# Fitting a Helical Minibinder to Profilin

How does a small helical protein grip a surface where oily side chains sit beside charged ones and exposed backbone? Covering nonpolar groups is generally favorable, but every polar group stripped of its water needs a new partner. This site on profilin, an actin-binding protein taken here from flowering plants (Mesangiospermae), poses that problem across strands, loops and helices.

The target sequence: ADASSGDPVLRLAARPAPLFIPRPSPAYVSATTTTTTTTRDRSSPDRRRSPSGHSSSKPPPDGRMSWQTYVDEHLMCEIEGHHLTSAAIIGHDGTVWAQSAAFPSFKPEEMANIMKDFDEPGFLAPTGLFLGPTKYMVIQGEPGAVIRGKKGSGGVTVKKTGQALVIGIYDEPMTPGQCNMVVERLGDYLVEQGL

The starting binder, 78 residues long: DGARERLERRRRELIELAKYLRSRYAALYAAGSVSAEAMRLVDENYEMAMDYLTSEKKTISEMEDMVDGLIIAIRRLQ

Computed backbone of the complex, before any changes:
Amino acid sequence: ADASSGDPVLRLAARPAPLFIPRPSPAYVSATTTTTTTTRDRSSPDRRRSPSGHSSSKPPPDGRMSWQTYVDEHLMCEIEGHHLTSAAIIGHDGTVWAQSAAFPSFKPEEMANIMKDFDEPGFLAPTGLFLGPTKYMVIQGEPGAVIRGKKGSGGVTVKKTGQALVIGIYDEPMTPGQCNMVVERLGDYLVEQGL
Amino acid sequence: DGARERLERRRRELIELAKYLRSRYAALYAAGSVSAEAMRLVDENYEMAMDYLTSEKKTISEMEDMVDGLIIAIRRLQ
């Protein structure tokens, strides 16, 4: 009777009936969407243009830094002796703002599905989070803000900001907590800066 | 010491919970209430969780997050 916030303890009395179990996180729902394309032209972020561009990004908060510098110095940096395997900052429409060299090529639908899960938490849980050739088991995240995935000794953290997704992929020896910390701290900073 | 003992006790509890959840879902499958593909997905999530829980030392929070992932997947597949 007190396994979670006043919900009755589930005893699974009826095999044909759906299981009721303690709620681990907010509910997920399903939906579909698509987006397109990849770009890694380093010159593109520094075209501080008028607001005529699609999926235009604000300049990074530090005027001396490109988005690539954020990936290289704030995501791929050393954390307690370890590094992410790869990382990227990607607009909500799937446009790559910056990525590390090893970040996987992904299909447009993979980013669209991630965005769908942010809009409707639980969308990815049964089938997994796909990112290129890798399928991650979706684990406890923060609905609307963070999706976390696990595969073997590695995993992925996706942090949503107002305009982008900050994505880090790790493997041993880096731990899930270290990946979460580095990805989410940059994402939180960008949110605080209005991005 | 006490912290290590609590960690290993929680690990055992989470392993037993994952086994219980899989067992209950398998009963739904045996009764014809869920599809073979749904059962396969639950098995895949279960095996990923068990690999994690039985491998090298993890924090309690990390282990709980993994089992929560299994729970979420099962709820979506009911």

The binder meets profilin with its second and third helices. Each round makes one edit to the template, meaning the best design so far. Every structure and outcome here is computed by modelling the complex, and none is measured.

## Round 1

Q: If E to Q at position 44 were the only difference from the template, would predicted binding remain the same?

A: No, it is predicted to decrease. The binder's E44, on helix 2, lies against target K135 and forms a salt bridge with it. Glutamine keeps the shape but drops the charge, so losing that pairing is the likely cost, although the variant cannot be placed reliably. E44 stays.

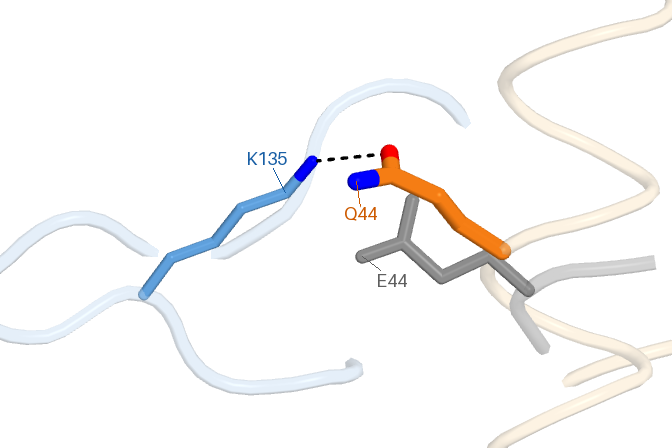
E to Q at position 44, with the old side chain in gray, the new one in orange and target K135 in blue. Dashes in these pictures mark polar contacts in a single prediction; the text counts only contacts that most of the models share.

## Round 2

Q: True or false: with E to R at position 62, the binder is predicted to hold profilin less tightly than the template does.

A: True, predicted binding is weaker. The binder's E62, on helix 3, only grazes target P176 and G177. Where arginine would sit is uncertain, but its positive charge may be unwelcome near target K150. The edit is dropped.

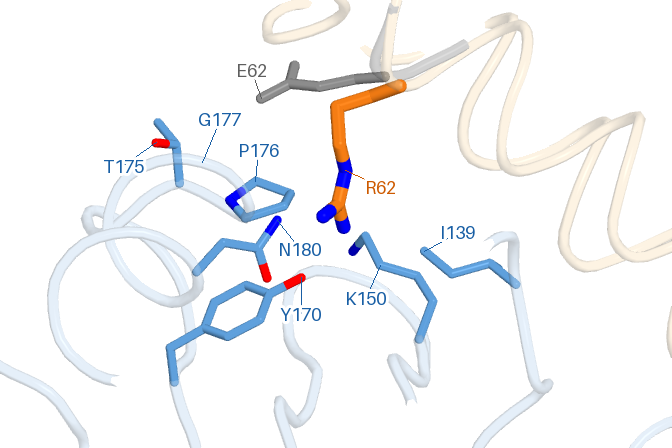
E to R at position 62, overlaid on the template's pose near target K150, P176 and G177.

## Round 3

Q: Were the binder to carry M to D at position 48, how would it fare relative to the template?

A: Likely better. On helix 2, the binder's M48 rests against target M137 and K151. Aspartate keeps only the M137 contact, and the binder shifts. A negative charge may suit a neighborhood of target lysines, though the contacts alone do not explain the gain. D48 enters the template.

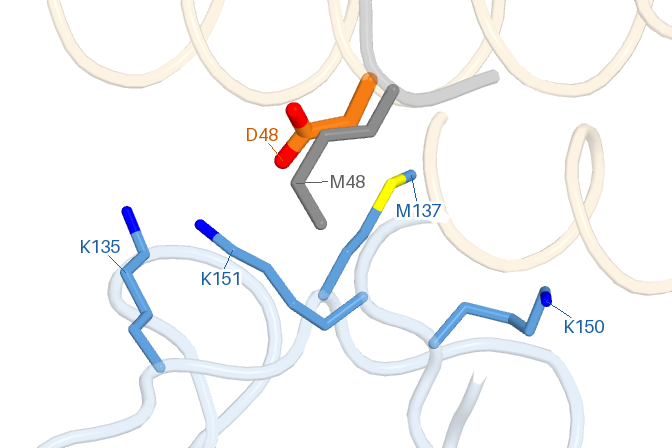
M to D at position 48, with target K135, M137, K150 and K151.

## Round 4

Q: Would E to D at position 62 make the binder better?

A: Probably not; predicted binding looks about the same. The binder's E62 now leans on target P176, whereas the shorter aspartate forms a salt bridge with target K150. The binder also moves, and its M66 loses touch with target I139. Gain and loss may cancel, and the template keeps E62.

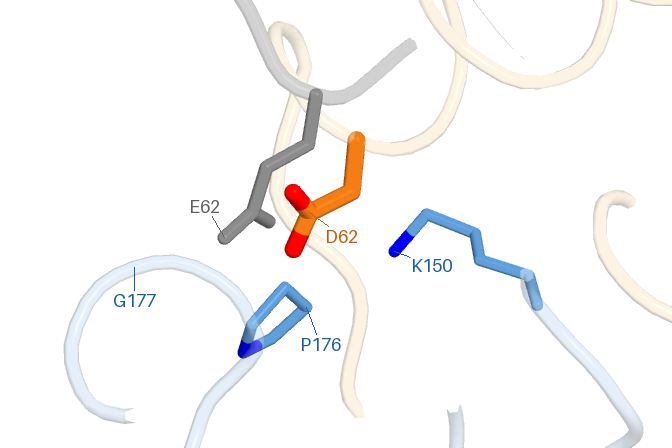
E to D at position 62, with target K150, P176 and G177.

## Round 5

Q: If D to Q at position 65 were the only change, would predicted binding hold steady?

A: No, it is expected to fall. The binder's D65, on helix 3, touches target Q140, and their backbones share a hydrogen bond. Glutamine could in principle make that same bond, and with no dependable structure for the variant, the loss is unexplained. The template stands.

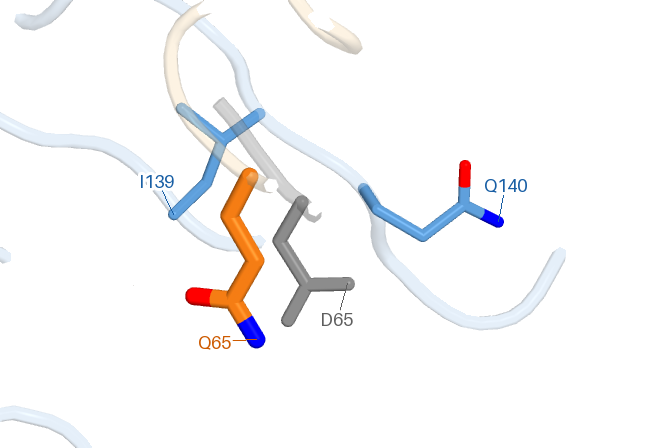
D to Q at position 65, with target I139 and Q140.

## Round 6

Q: True or false: N to H at position 45 loosens the predicted grip on profilin.

A: True, the modelled grip is looser. The binder's N45, on helix 2, makes a hydrogen bond to the backbone of target P126. The variant's placement is unresolved, but a bulkier histidine ring may fail to reproduce the geometry of that bond. N45 remains.

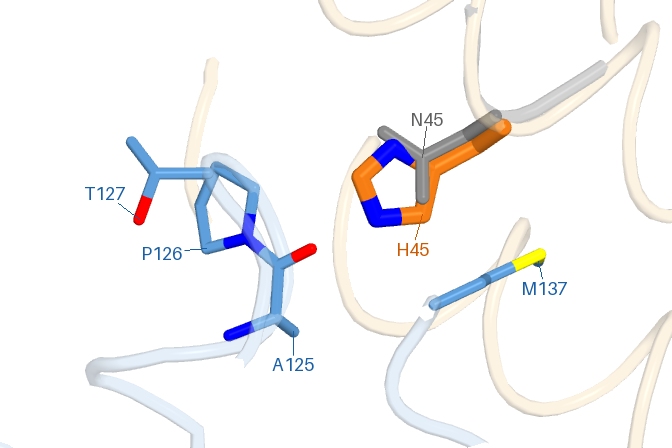
N to H at position 45, overlaid on the template's pose near target A125, P126, T127 and M137.

## Round 7

Q: Were the binder to carry L to K at position 41, how would it compare with the template?

A: Likely far worse. The binder's L41, on helix 2, nestles against target T127. Lysine replaces a branched, nonpolar side chain with a flexible, charged one that is probably costly to shield from water. No trustworthy complex emerges, and L41 is kept.

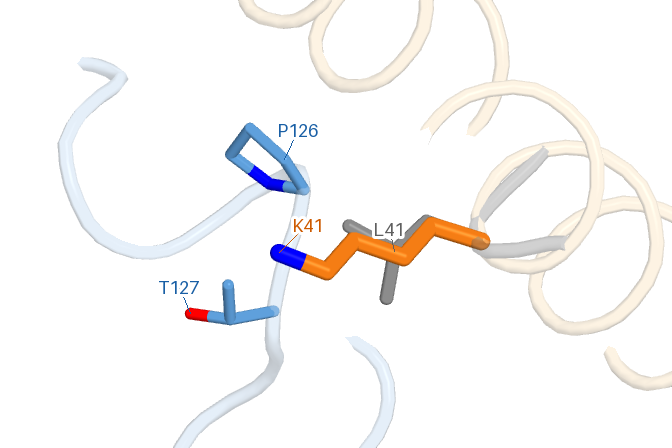
L to K at position 41, overlaid on the template's pose near target P126 and T127.

## Round 8

Q: Would Y to L at position 52 improve the binder?

A: Probably not; it looks far worse in the prediction. The binder's Y52, on helix 2, lies against target K150. An aromatic ring offers a broad face to a lysine's hydrocarbon stem, and leucine may lack the reach and area to replace it. The variant has no convincing fit, so this is an inference. Y52 stays.

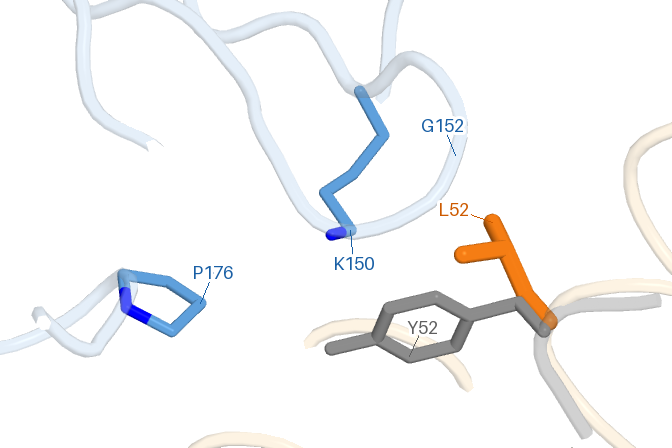
Y to L at position 52, overlaid on the template's pose near target K150, G152 and P176.

## Round 9

Q: If G to I at position 69 were the only difference, would predicted binding be unchanged?

A: No, it is predicted to drop sharply. The binder's G69, on helix 3, lightly brushes target M137, V138, I139 and Q140. Having no side chain may be what lets the helix approach this stretch, and isoleucine would plausibly wedge them apart. The variant's arrangement is uncertain, and G69 is retained.

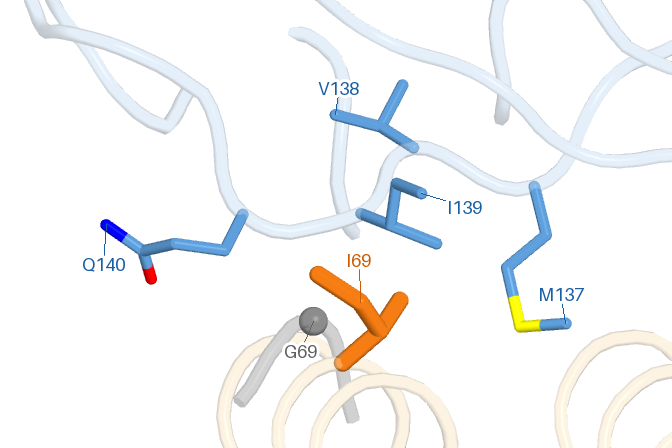
G to I at position 69, with target M137, V138, I139 and Q140.

## Round 10

Q: True or false: on the present template, which carries D48, E to R at position 62 weakens predicted binding.

A: True, computed binding falls, as in round 2. The binder's E62 rests on target P176 here, and the arginine variant again finds no reliable seat. The same result on two templates suggests that a long, positive side chain is a poor match. The edit is set aside.

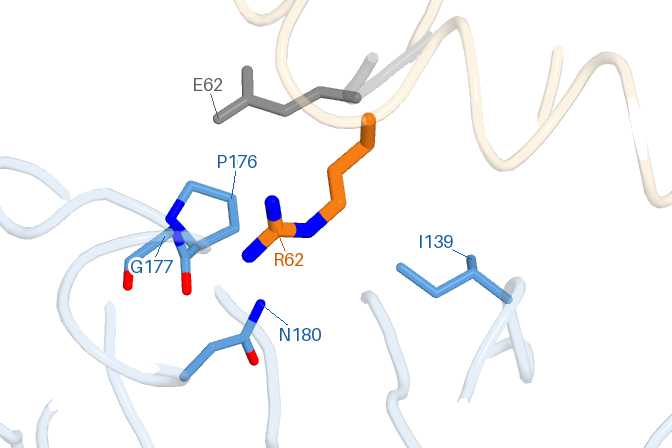
E to R at position 62, overlaid on the template's pose near target I139, P176, G177 and N180.

## Round 11

Q: With A to M at position 73, how would the binder fare against profilin?

A: Likely much worse than the template. The binder's A73, on helix 3, meets target A125. Two alanines in contact imply closely spaced backbones, so methionine probably has too little room, though the model cannot say where it ends up. A73 stays.

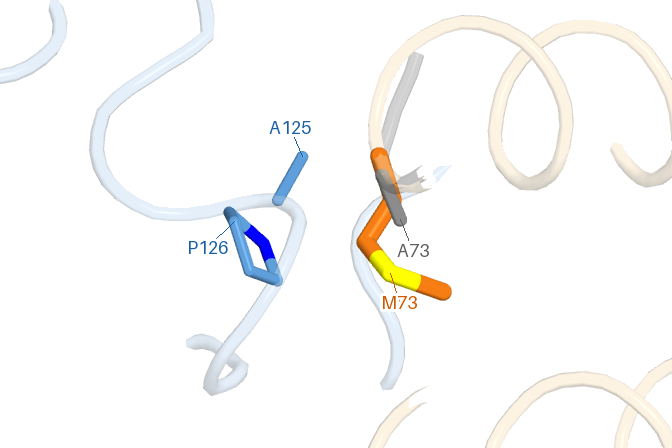
A to M at position 73, overlaid on the template's pose near target A125 and P126.

## Round 12

Q: Would L to M at position 70 make the binder better?

A: Probably not; predicted binding looks worse. The binder's L70, on helix 3, makes only glancing contact with target M137, and the variant gives no clear complex. The contacts explain little, though leucine may help hold the binder's own helices in place. L70 remains.

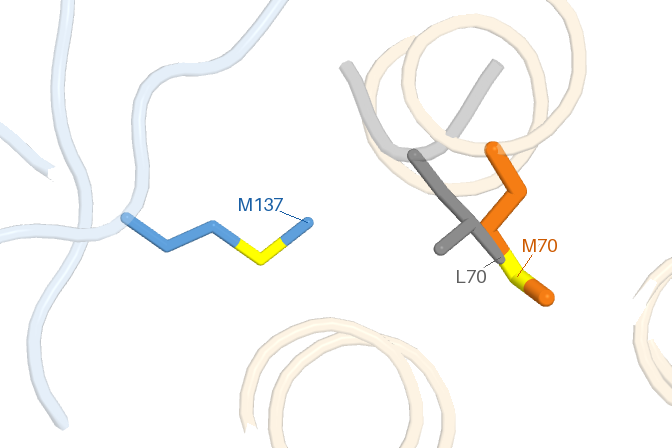
L to M at position 70, overlaid on the template's pose near target M137.

## Round 13

Q: If A to V at position 49 were the only difference from the template, would predicted binding remain the same?

A: No, it is predicted to increase. Both side chains reach from helix 2 to target M137. With valine the binder settles differently, and its N45 now touches that methionine too. The added methyl groups plausibly fill spare room around it. V49 is carried forward.

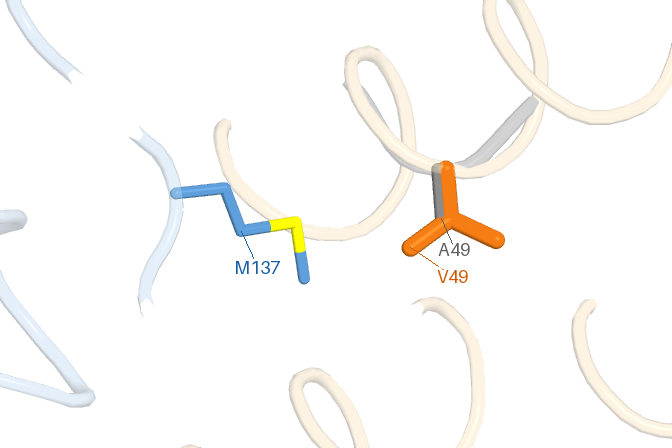
A to V at position 49 beside target M137, with the earlier binder overlaid on the variant's pose.

## Round 14

Q: True or false: with L to R at position 41, the binder is expected to bind less tightly than the template.

A: True, and the predicted loss is large. Arginine still touches target T127, as leucine does, but the binder shifts. Since lysine also fares badly here, this spot seems to favor a compact nonpolar group over a long, positive one. L41 keeps its place.

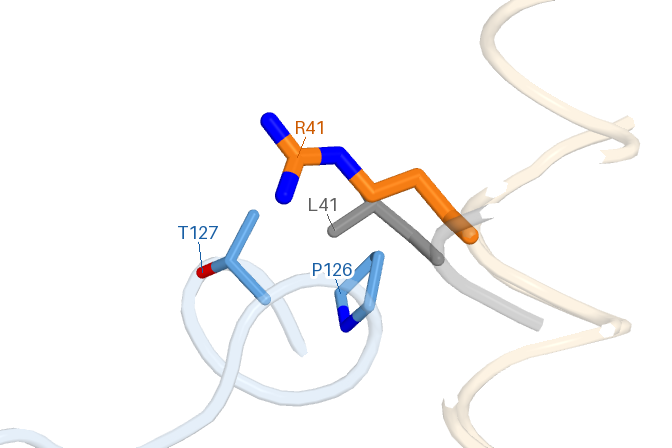
L to R at position 41, with target P126 and T127.

## Round 15

Q: Were the binder to carry D to M at position 65, how would it fare relative to the template?

A: Likely better. In this template the binder's D65 sits against target I139. Methionine keeps that contact and also reaches target P176, while the repositioned binder gains a hydrogen bond from its R76 to the backbone of target G122. Glutamine, similar in length, does worse on an earlier template, which suggests that nonpolar character matters more than reach alone. M65 joins the template.

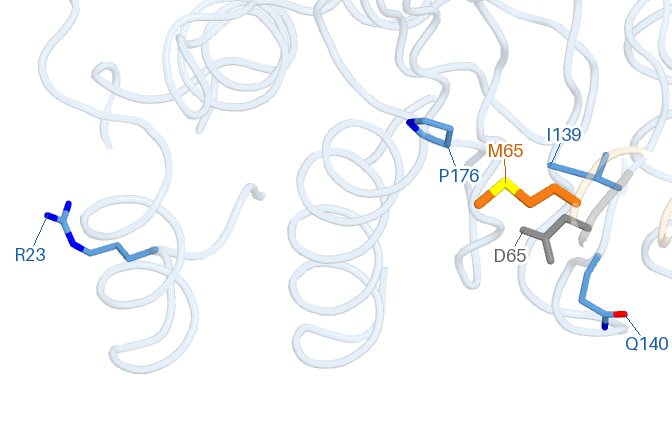
D to M at position 65, with target R23, I139, Q140 and P176.

## Round 16

Q: Would R to I at position 76 make the binder better?

A: Probably, yes; predicted binding rises. The binder's R76, on helix 3, lies against target G122 and P126 and hydrogen bonds to the backbone of target P121 and G122. Isoleucine gives up those bonds but keeps both packing contacts as the binder adjusts. Hydrogen bonds that compete with water may be worth less here than a nonpolar cover for the proline ring. I76 is adopted.

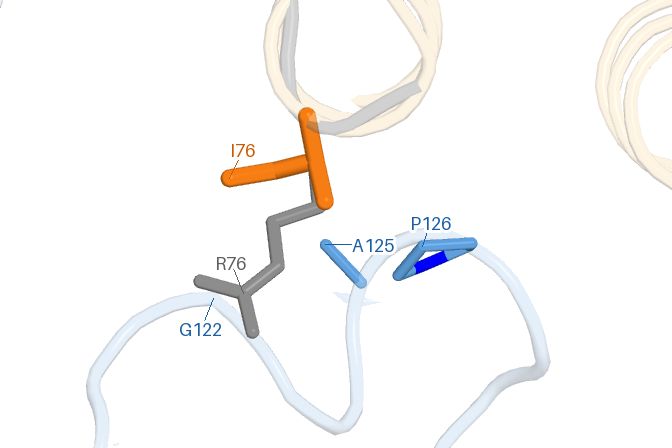
R to I at position 76 beside target G122, A125 and P126, with the earlier binder overlaid on the variant's pose.

## Round 17

Q: If E to M at position 62 were the only change, would predicted binding stay where it is?

A: No, it is expected to increase. By now the binder's E62 touches target K150 and P176, with a salt bridge to the lysine. Methionine gives up the bridge, keeps both neighbors and adds target I139.

The interface rearranges as well. Binder D48 trades a salt bridge with target K135 for contact with target M137, and binder Y52 leaves target G152. Binder M65 leaves target P176 but gains contact and a backbone hydrogen bond with target Q140. With arginine worse and aspartate about level on earlier templates, position 62 appears to reward nonpolar packing more than charge pairing. M62 is kept.

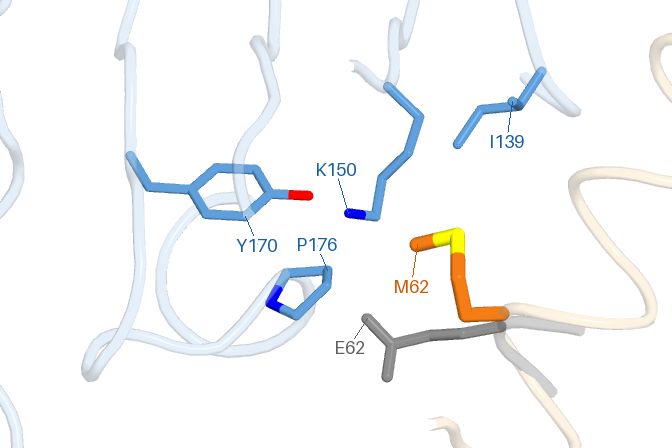
E to M at position 62 beside target I139, K150, Y170 and P176, with the earlier binder overlaid on the variant's pose.

## What profilin asks of a binder

The best design in the series: DGARERLERRRRELIELAKYLRSRYAALYAAGSVSAEAMRLVDENYEDVMDYLTSEKKTISMMEMMVDGLIIAIRILQ

It carries M to D at position 48, A to V at position 49, E to M at position 62, D to M at position 65 and R to I at position 76. Its predicted binding is far better than the starting binder's, and its interface is modelled with confidence.

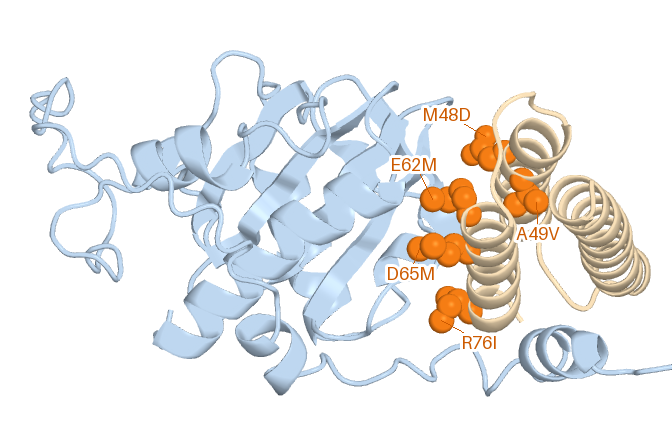
The whole final complex, with profilin in pale blue, the binder in pale orange and the side chains that differ from the start as orange spheres.

The predictions favor nonpolar side chains sized to the available space. On binder helix 2, that means leucine at 41 against target P126 and T127, valine at 49 against target M137, and tyrosine at 52 along target K150. On helix 3, it means methionines at 62 and 65 around target I139, and isoleucine at 76 against target P126.

They also favor a few polar binder residues: glutamate at 44 to pair with target K135, asparagine at 45 to bond with the backbone of target P126, and aspartate over methionine at 48. Binder positions 69 and 73 do best left small, as glycine and alanine, and 70 prefers leucine to methionine.

The predictions argue against positive charge at binder positions 41 and 62, bulk at 69 and 73, and trading the ring at 52 for leucine.